The binder covered a surface of the molybdopterin synthase catalytic subunit formed mainly by strands near the end of the chain, with two tryptophans among them, and by an adjoining strand and loop.

Target sequence: MVIDSSFEVVHAVLSAEPISVDQAIAAVDSETAGAVVSFSGVVRNHDGGKAVDRLTYSAHPTAHQVLADVVATLVAEHAGEAEQPVRIWAAHRVGKLEVGDPALVCAVSAAHRGQAFAVCSELVDRIKEQVPIWKEQFFSDGTVEWVGAGE

Starting minibinder, 92 residues: SEEAYVEALAEFLEENADLFKGLDDEDEFEKAFRRAAEEPKFKALLSVELSMKESSRIANRLHRILRELGFTEESASYFIRFFLQNVYALAQ

Structure prediction before any mutation:
């Protein structure tokens, strides 16, 4: 087995369908993994001191390719660091969401927790920074605001 | 500049708002947007490279402009979503 195949990207997509942290954790499960780290970014009931009713996520047509490139770059930067398989699952929701709905879910499994935490944290940060997704927030006071998903 | 960009968008919309009048259906609105995007001024604006932060600020300014021109909340949301999907934007 070639050592450079130690990273497996199980899933990295924009999803019009509901996503869940339980799905992500199950997908990265592995007999060689001693650690699983997950992130769930959910729609909050407030932002900037204002009550949020709902929001809509919209993605640029290139967003799917940018997400794929973000993950591939992260994997390349960590190449050769894993002696056991590292498995990655990521999805960002698009469309209409309600308060409490998961918007971004990531999960990483690895032999040890240090790597699982590092990869998951970097994955979340880079997705928020680089993937061209906007949200339209509908506040309870009737106002609307457009914000990049990573802001 | 961002100010000049938004002023050009506002001018285009003031001159061409009739293309969107009375359209509440998303598919019909998208057709109108595609026709508007063939106009040289708007096509040029869509070709300008915008960062994510610039796009967000412009989207919020567009929301105000569209509402002042009589777009419903729903119609303004359609326009801005199609605008963001059609700008020559890099995620930076």
């Amino acid at each position: 087995m070639v050592i450079d195949s130690s990273f497996e990207v199980v899933h990295a997509v924009l999803s019009a369908e509901p996503i869940s942290v339980d799905q992500a954790i199950a997908a990265v499960d592995s007999e060689t993994a001693g650690a699983v780290v997950s992130f769930s970014g959910v729609v909050r009931n407030h932002d900037g001191g204002k009550a949020v009713d709902r929001l809509t996520y919209s993605a640029h047509p290139t967003a799917h390719q940018v997400l794929a490139d973000v993950v591939a770059t992260l994997v390349a930067e960590h190449a050769g660091e894993a002696e056991q398989p590292v498995r990655i699952w990521a999805a960002h929701r698009v469309g209409k969401l309600e308060v409490g709905d998961p918007a971004l879910v990531c999960a990483v499994s690895a032999a040890h927790r240090g790597q699982a935490f590092a990869v998951c944290s970097e994955l979340v940060d880079r997705i928020k920074e680089q993937v061209p997704i906007w949200k339209e927030q509908f506040f309870s006071d009737g106002t609307v605001e457009w914000v990049g998903a990573g802001e | 500049s961002e100010e000049a960009y938004v002023e050009a968008l506002a001018e285009f919309l003031e001159e061409n708002a009739d293309l969107f009048k009375g359209l509440d259906d998303e598919d019909e609105f998208e057709k109108a947007f595609r026709r508007a995007a063939e106009e040289p001024k708007f096509k040029a604006l869509l070709s300008v490279e915008l960062s994510m932060k610039e796009s967000s600020r412009i989207a919020n300014r567009l929301h105000r402009i569209l509402r002042e021109l009589g777009f419903t909340e729903e119609s303004a949301s359609y326009f801005i979503r199609f605008f963001l999907q059609n700008v020559y934007a890099l995620a930076q």

Nothing was measured in a laboratory; structures and outcomes alike were computed.

At the start, the binder's fourth helix (Met52 to His63 at the interface) and fifth helix (Glu73 to Gln85) lay against target Trp134, Trp146 and their neighbours. The loop after them reached target His60 and Gln130. Each step made substitutions in the best design so far, and only improvements were carried forward.

In step 1, p.His63Gln, p.Leu84Lys and p.Ala89Arg together made the binder far inferior to the starting design in predicted binding. Binder His63 had rested on target Val144 and Leu84 on both tryptophans, while Ala89 had grazed target His60. The variant could not be placed reliably on the target. Burying a charged lysine between aromatic rings was a plausible cause, but no substitution was tested alone.

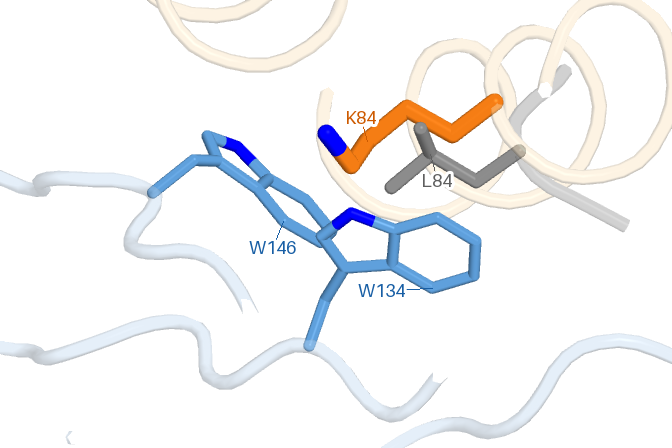
The p.Leu84Lys site, with the old side chain in gray, the new one in orange, and target Trp134 and Trp146 in blue. Throughout, dashed lines are the polar contacts of just the one model drawn; the text counts only contacts that most of the models share.

Next to the starting design, the p.Ser55Arg variant of step 2 was predicted to bind worse. Both side chains at this fourth-helix position lay against target Trp134, and binder Ser56 gained a hydrogen bond to that residue. The contacts therefore did not explain the decline.

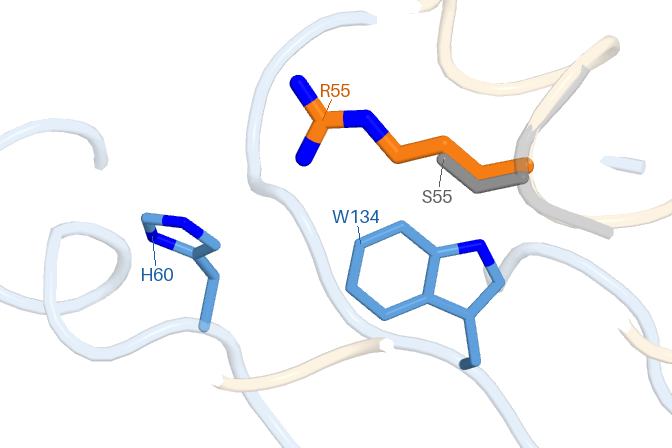
The p.Ser55Arg site beside target His60 and Trp134.

In step 3, p.Ile80Val appeared favorable to modelled binding and was kept. Valine, one carbon shorter, preserved this fifth-helix contact with target Trp146, and binder His63 now both packed against that tryptophan and hydrogen-bonded to it. The smaller side chain may have let the ring settle more closely between the two helices.

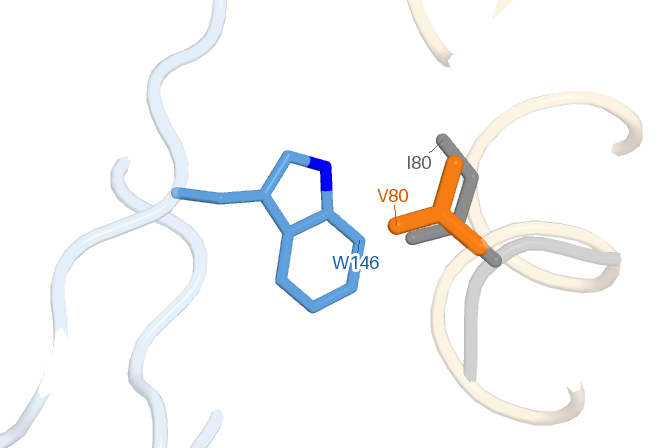
The p.Ile80Val site beside target Trp146.

Given p.Ala89Leu, the variant of step 4 was expected to surpass the best design so far, and replaced it. In the binder's loop, alanine had reached only target His60, whereas leucine also reached Pro132 and Trp134. The added nonpolar contact with these rings presumably outweighed a lost hydrogen bond between binder Ser56 and target Glu151.

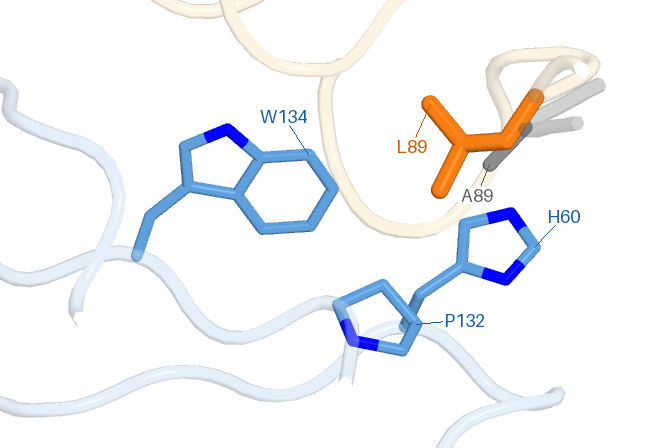
The p.Ala89Leu site with target His60, Pro132 and Trp134.

In step 5, p.Leu66Ala, p.Glu73Gln and p.Arg81Gln made the binder superior in predicted binding, and all three were retained. On the fifth helix, Glu73 had only brushed target Val144; Gln73 packed against it and hydrogen-bonded to the backbone of target Gly142. Removing the charge may also have helped, since Glu73 had been near target Glu136 in the starting design. Binder Arg81 had leaned on target Ser58, which Gln81 hardly reached, and position 66 made no steady contact in either form. Binder Ser56 regained its bond to target Glu151. The gain could not be assigned to any one substitution.

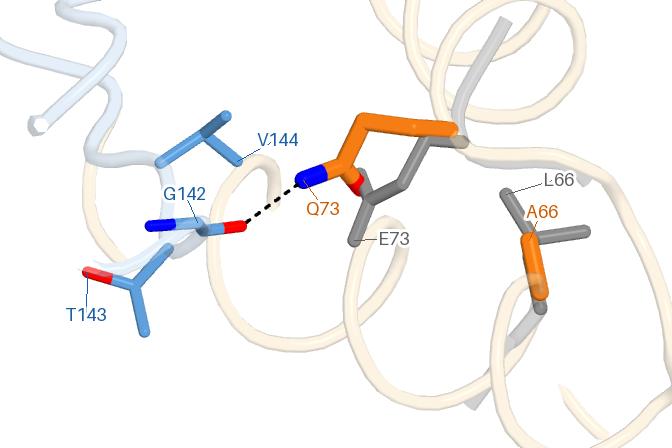
The p.Glu73Gln and p.Leu66Ala sites with target Gly142, Thr143 and Val144.

Compared with the best design so far, the p.Asn60Phe variant of step 6 was computed to bind far worse. Asn60, on the fourth helix, had packed against target Trp146 and hydrogen-bonded to its backbone. Phenylalanine, whose side chain cannot make that bond, lay on target Glu145 instead. Binder Gln73 gained contact with target Phe138 but lost its bond to Gly142, and binder Met52 and Ser56 parted from target Trp134 and Glu151, respectively. The asparagine probably held the helix in register along the target strand.

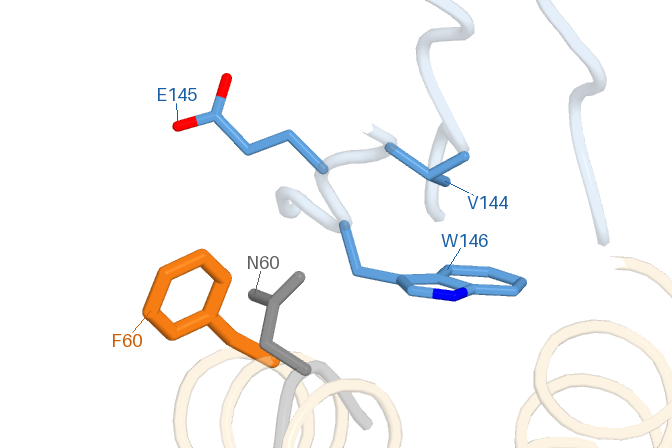
The p.Asn60Phe site with target Val144, Glu145 and Trp146.

In step 7, p.Gln81Leu, p.Val87Trp and p.Gln92His together seemed highly unfavorable to predicted binding. Binder positions 81 and 92 stayed at the fringe of the interface. In the loop, Trp87 kept valine's backbone hydrogen bond to target His60 and added contact with Trp134. Its bulk might have strained the loop, but the contacts showed no clear cause.

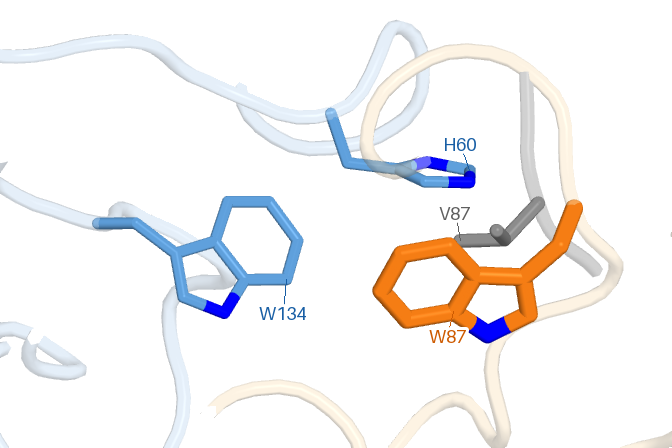
The p.Val87Trp site beside target His60 and Trp134.

With p.Val87Ile, the variant of step 8 was expected to roughly equal the best design so far, and valine stayed. Isoleucine likewise kept the backbone bond to target His60 and reached Trp134. A backbone bond needs no particular side chain, and touching Trp134 from here apparently brought no benefit by itself.

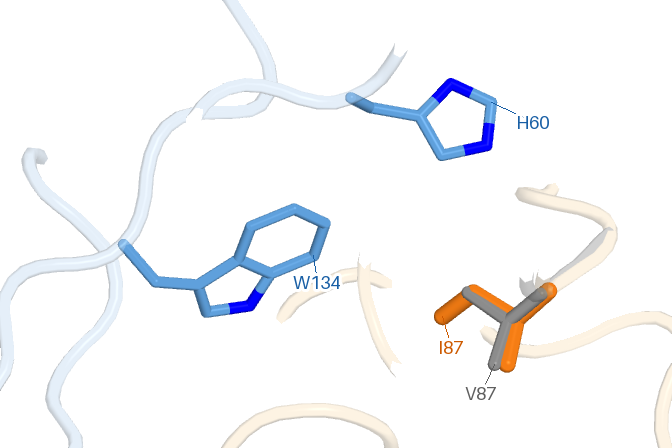
The p.Val87Ile site beside target His60 and Trp134.

In step 9, p.Leu89Phe made the binder inferior in modelled binding. Phenylalanine remained against target His60 and Pro132 but lost leucine's contact with Trp134. A flat, rigid ring may have fitted among these residues less well than a branched aliphatic chain.

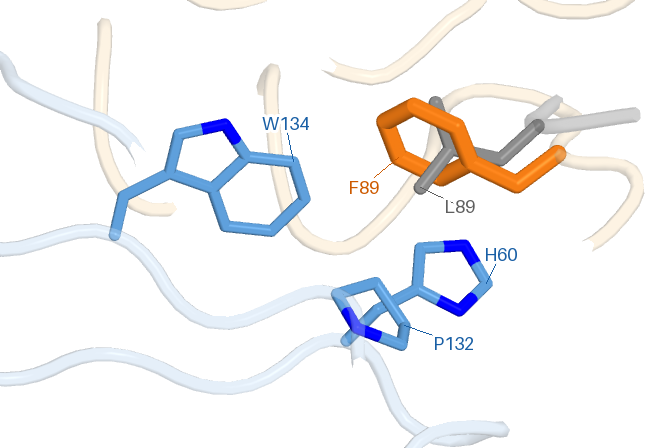
The p.Leu89Phe site with target His60, Pro132 and Trp134.

Next to the best design so far, the p.Leu89Pro variant of step 10 was predicted to bind worse. Proline met target His60 but gave up Pro132 and Trp134. Like the original alanine, it probably lacked the necessary reach, and it may also have constrained the loop.

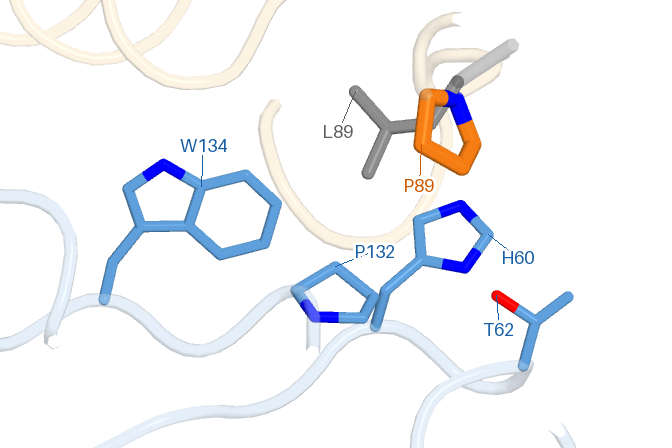
The p.Leu89Pro site with target His60, Thr62, Pro132 and Trp134.

In step 11, p.Lys53Phe, p.Ser56Ala and p.Leu89Phe appeared strongly unfavorable to computed binding. On the fourth helix, Ser56 had hydrogen-bonded to target Trp134, Glu151 and the backbone of Gly148; alanine, lacking the hydroxyl, only skimmed the surface. Binder Phe53 lay against target Glu151, which lysine had scarcely touched, setting a nonpolar ring beside an acid. Binder Phe89 kept all of leucine's partners this time. The missing hydrogen bonds were a likely cost, but p.Ser56Ala was not isolated, and p.Leu89Phe had already fared worse alone.

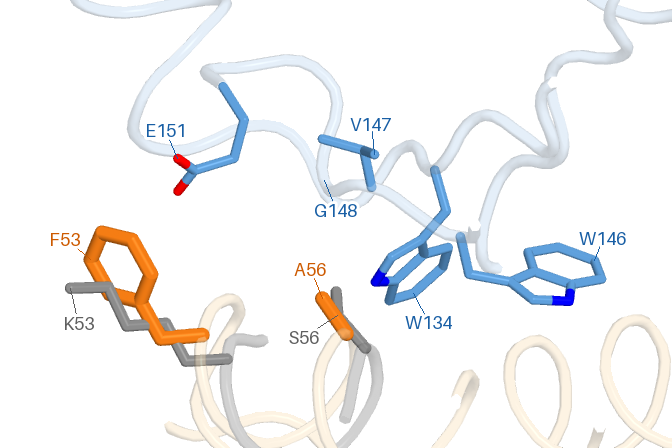
The p.Ser56Ala and p.Lys53Phe sites with target Trp134, Trp146, Val147, Gly148 and Glu151.

Given p.Met52Tyr, the variant of step 12 was expected to fall short of the best design so far. Met52, on the fourth helix, had rested on target Pro132 and Trp134. Tyrosine kept these contacts, spread further, and hydrogen-bonded to the backbone of target Val131, Ile133 and Ala149, while binder Ser56 lost its bond to target Glu151. That bond had also been lost in step 4, so the contacts did not readily explain the result. Flexible methionine may simply have been easier to accommodate.

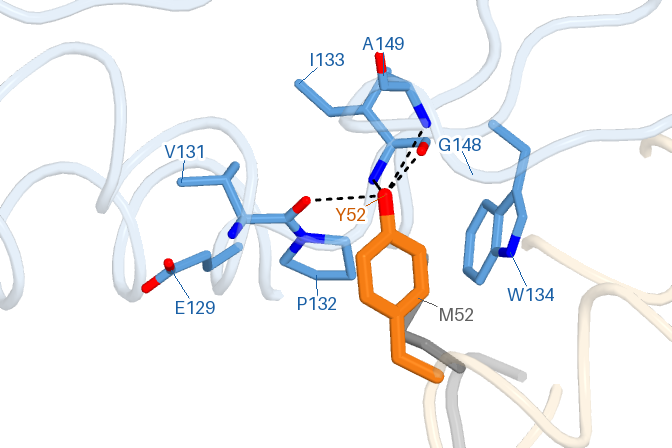
The p.Met52Tyr site with target Val131, Pro132, Ile133, Trp134, Gly148 and Ala149.

In step 13, p.Ser77Thr left the binder about on par in predicted binding and was not adopted. Threonine preserved the hydrogen bond from the fifth helix to target Glu136 and added packing against it. The shared hydroxyl was presumably what mattered, with the extra methyl group merely tolerated.

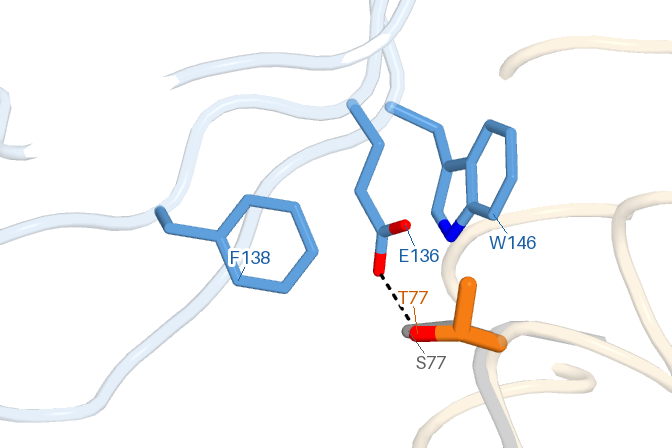
The p.Ser77Thr site with target Glu136, Phe138 and Trp146.

Beside the best design so far, the p.Ser55Trp variant of step 14 was modelled to bind about equally well, and serine stayed. Tryptophan lay on target Trp134, as serine had, while binder Ser56 lost its bonds to target Gly148 and Glu151. Broader aromatic contact may have offset those losses. The tolerance of so large a residue suggested that arginine's difficulty in step 2 was not size alone.

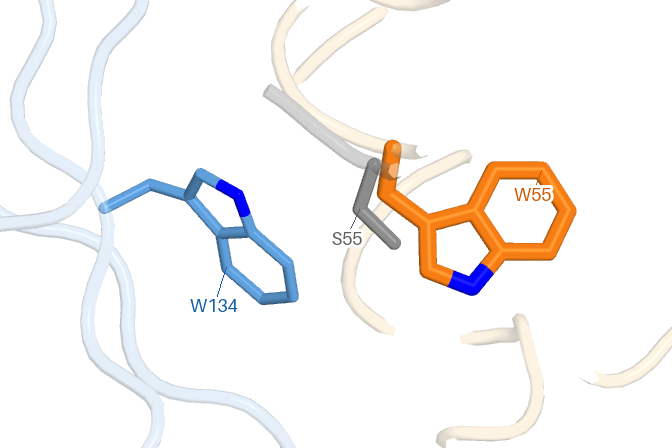
The p.Ser55Trp site beside target Trp134.

In step 15, p.Met52Trp, p.Ser55Trp and p.Val80Tyr together seemed very unfavorable to predicted binding. Binder Trp52 extended methionine's contacts to target Gln130 and Val131, while Trp55 and Tyr80 stayed on target Trp134 and Trp146, respectively. Binder Leu84 and Gln85 gained contacts along target Ser58 to His60. However, binder Ser56 lost its bonds to target Gly148 and Glu151, and binder His63 lost the bond to target Trp146 acquired in step 3. The three large rings may have displaced the helices, though their individual shares were unresolved.

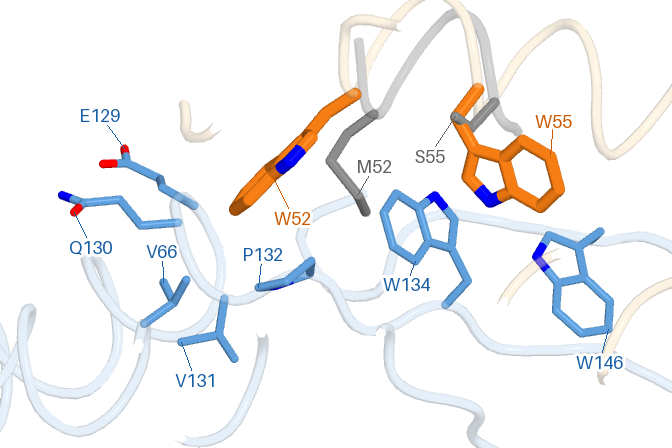
The p.Met52Trp and p.Ser55Trp sites with target Gln130, Val131, Pro132, Trp134 and Trp146.

The best design overall was that of step 5, carrying p.Leu66Ala, p.Glu73Gln, p.Ile80Val, p.Arg81Gln and p.Ala89Leu. It was predicted to bind far better than the starting design, and its interface was modelled with confidence.

Final sequence: SEEAYVEALAEFLEENADLFKGLDDEDEFEKAFRRAAEEPKFKALLSVELSMKESSRIANRLHRIARELGFTQESASYFVQFFLQNVYLLAQ

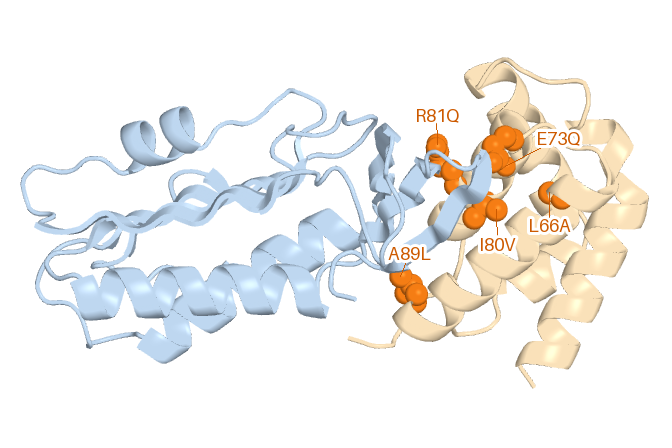
The whole final complex, with the target in pale blue, the binder in pale orange, and side chains that differ from the start as orange spheres.

The predictions favored a binder that covered target Trp134 and Trp146 with nonpolar side chains of modest size. Binder Ala59 and Val80 lay on Trp146, Leu84 bridged both rings, and Met52 and Leu89 covered target Pro132 and Trp134. Around this core they favored uncharged hydrogen-bonding residues in the binder: Ser56, Asn60 and Gln73 toward the target backbone, His63 toward Trp146, and serine or threonine at position 77 toward Glu136. Binder position 55 accepted serine or tryptophan, and position 87 valine or isoleucine.

Single substitutions argued against tyrosine at binder position 52, arginine at 55, phenylalanine at 60, and phenylalanine or proline at 89. Combined substitutions cautioned, less certainly, against a charge at 84, loss of the hydroxyl at 56, and large rings at 80 or 87. On this surface, the predictions generally favored a close fit with intact backbone hydrogen bonds over added bulk.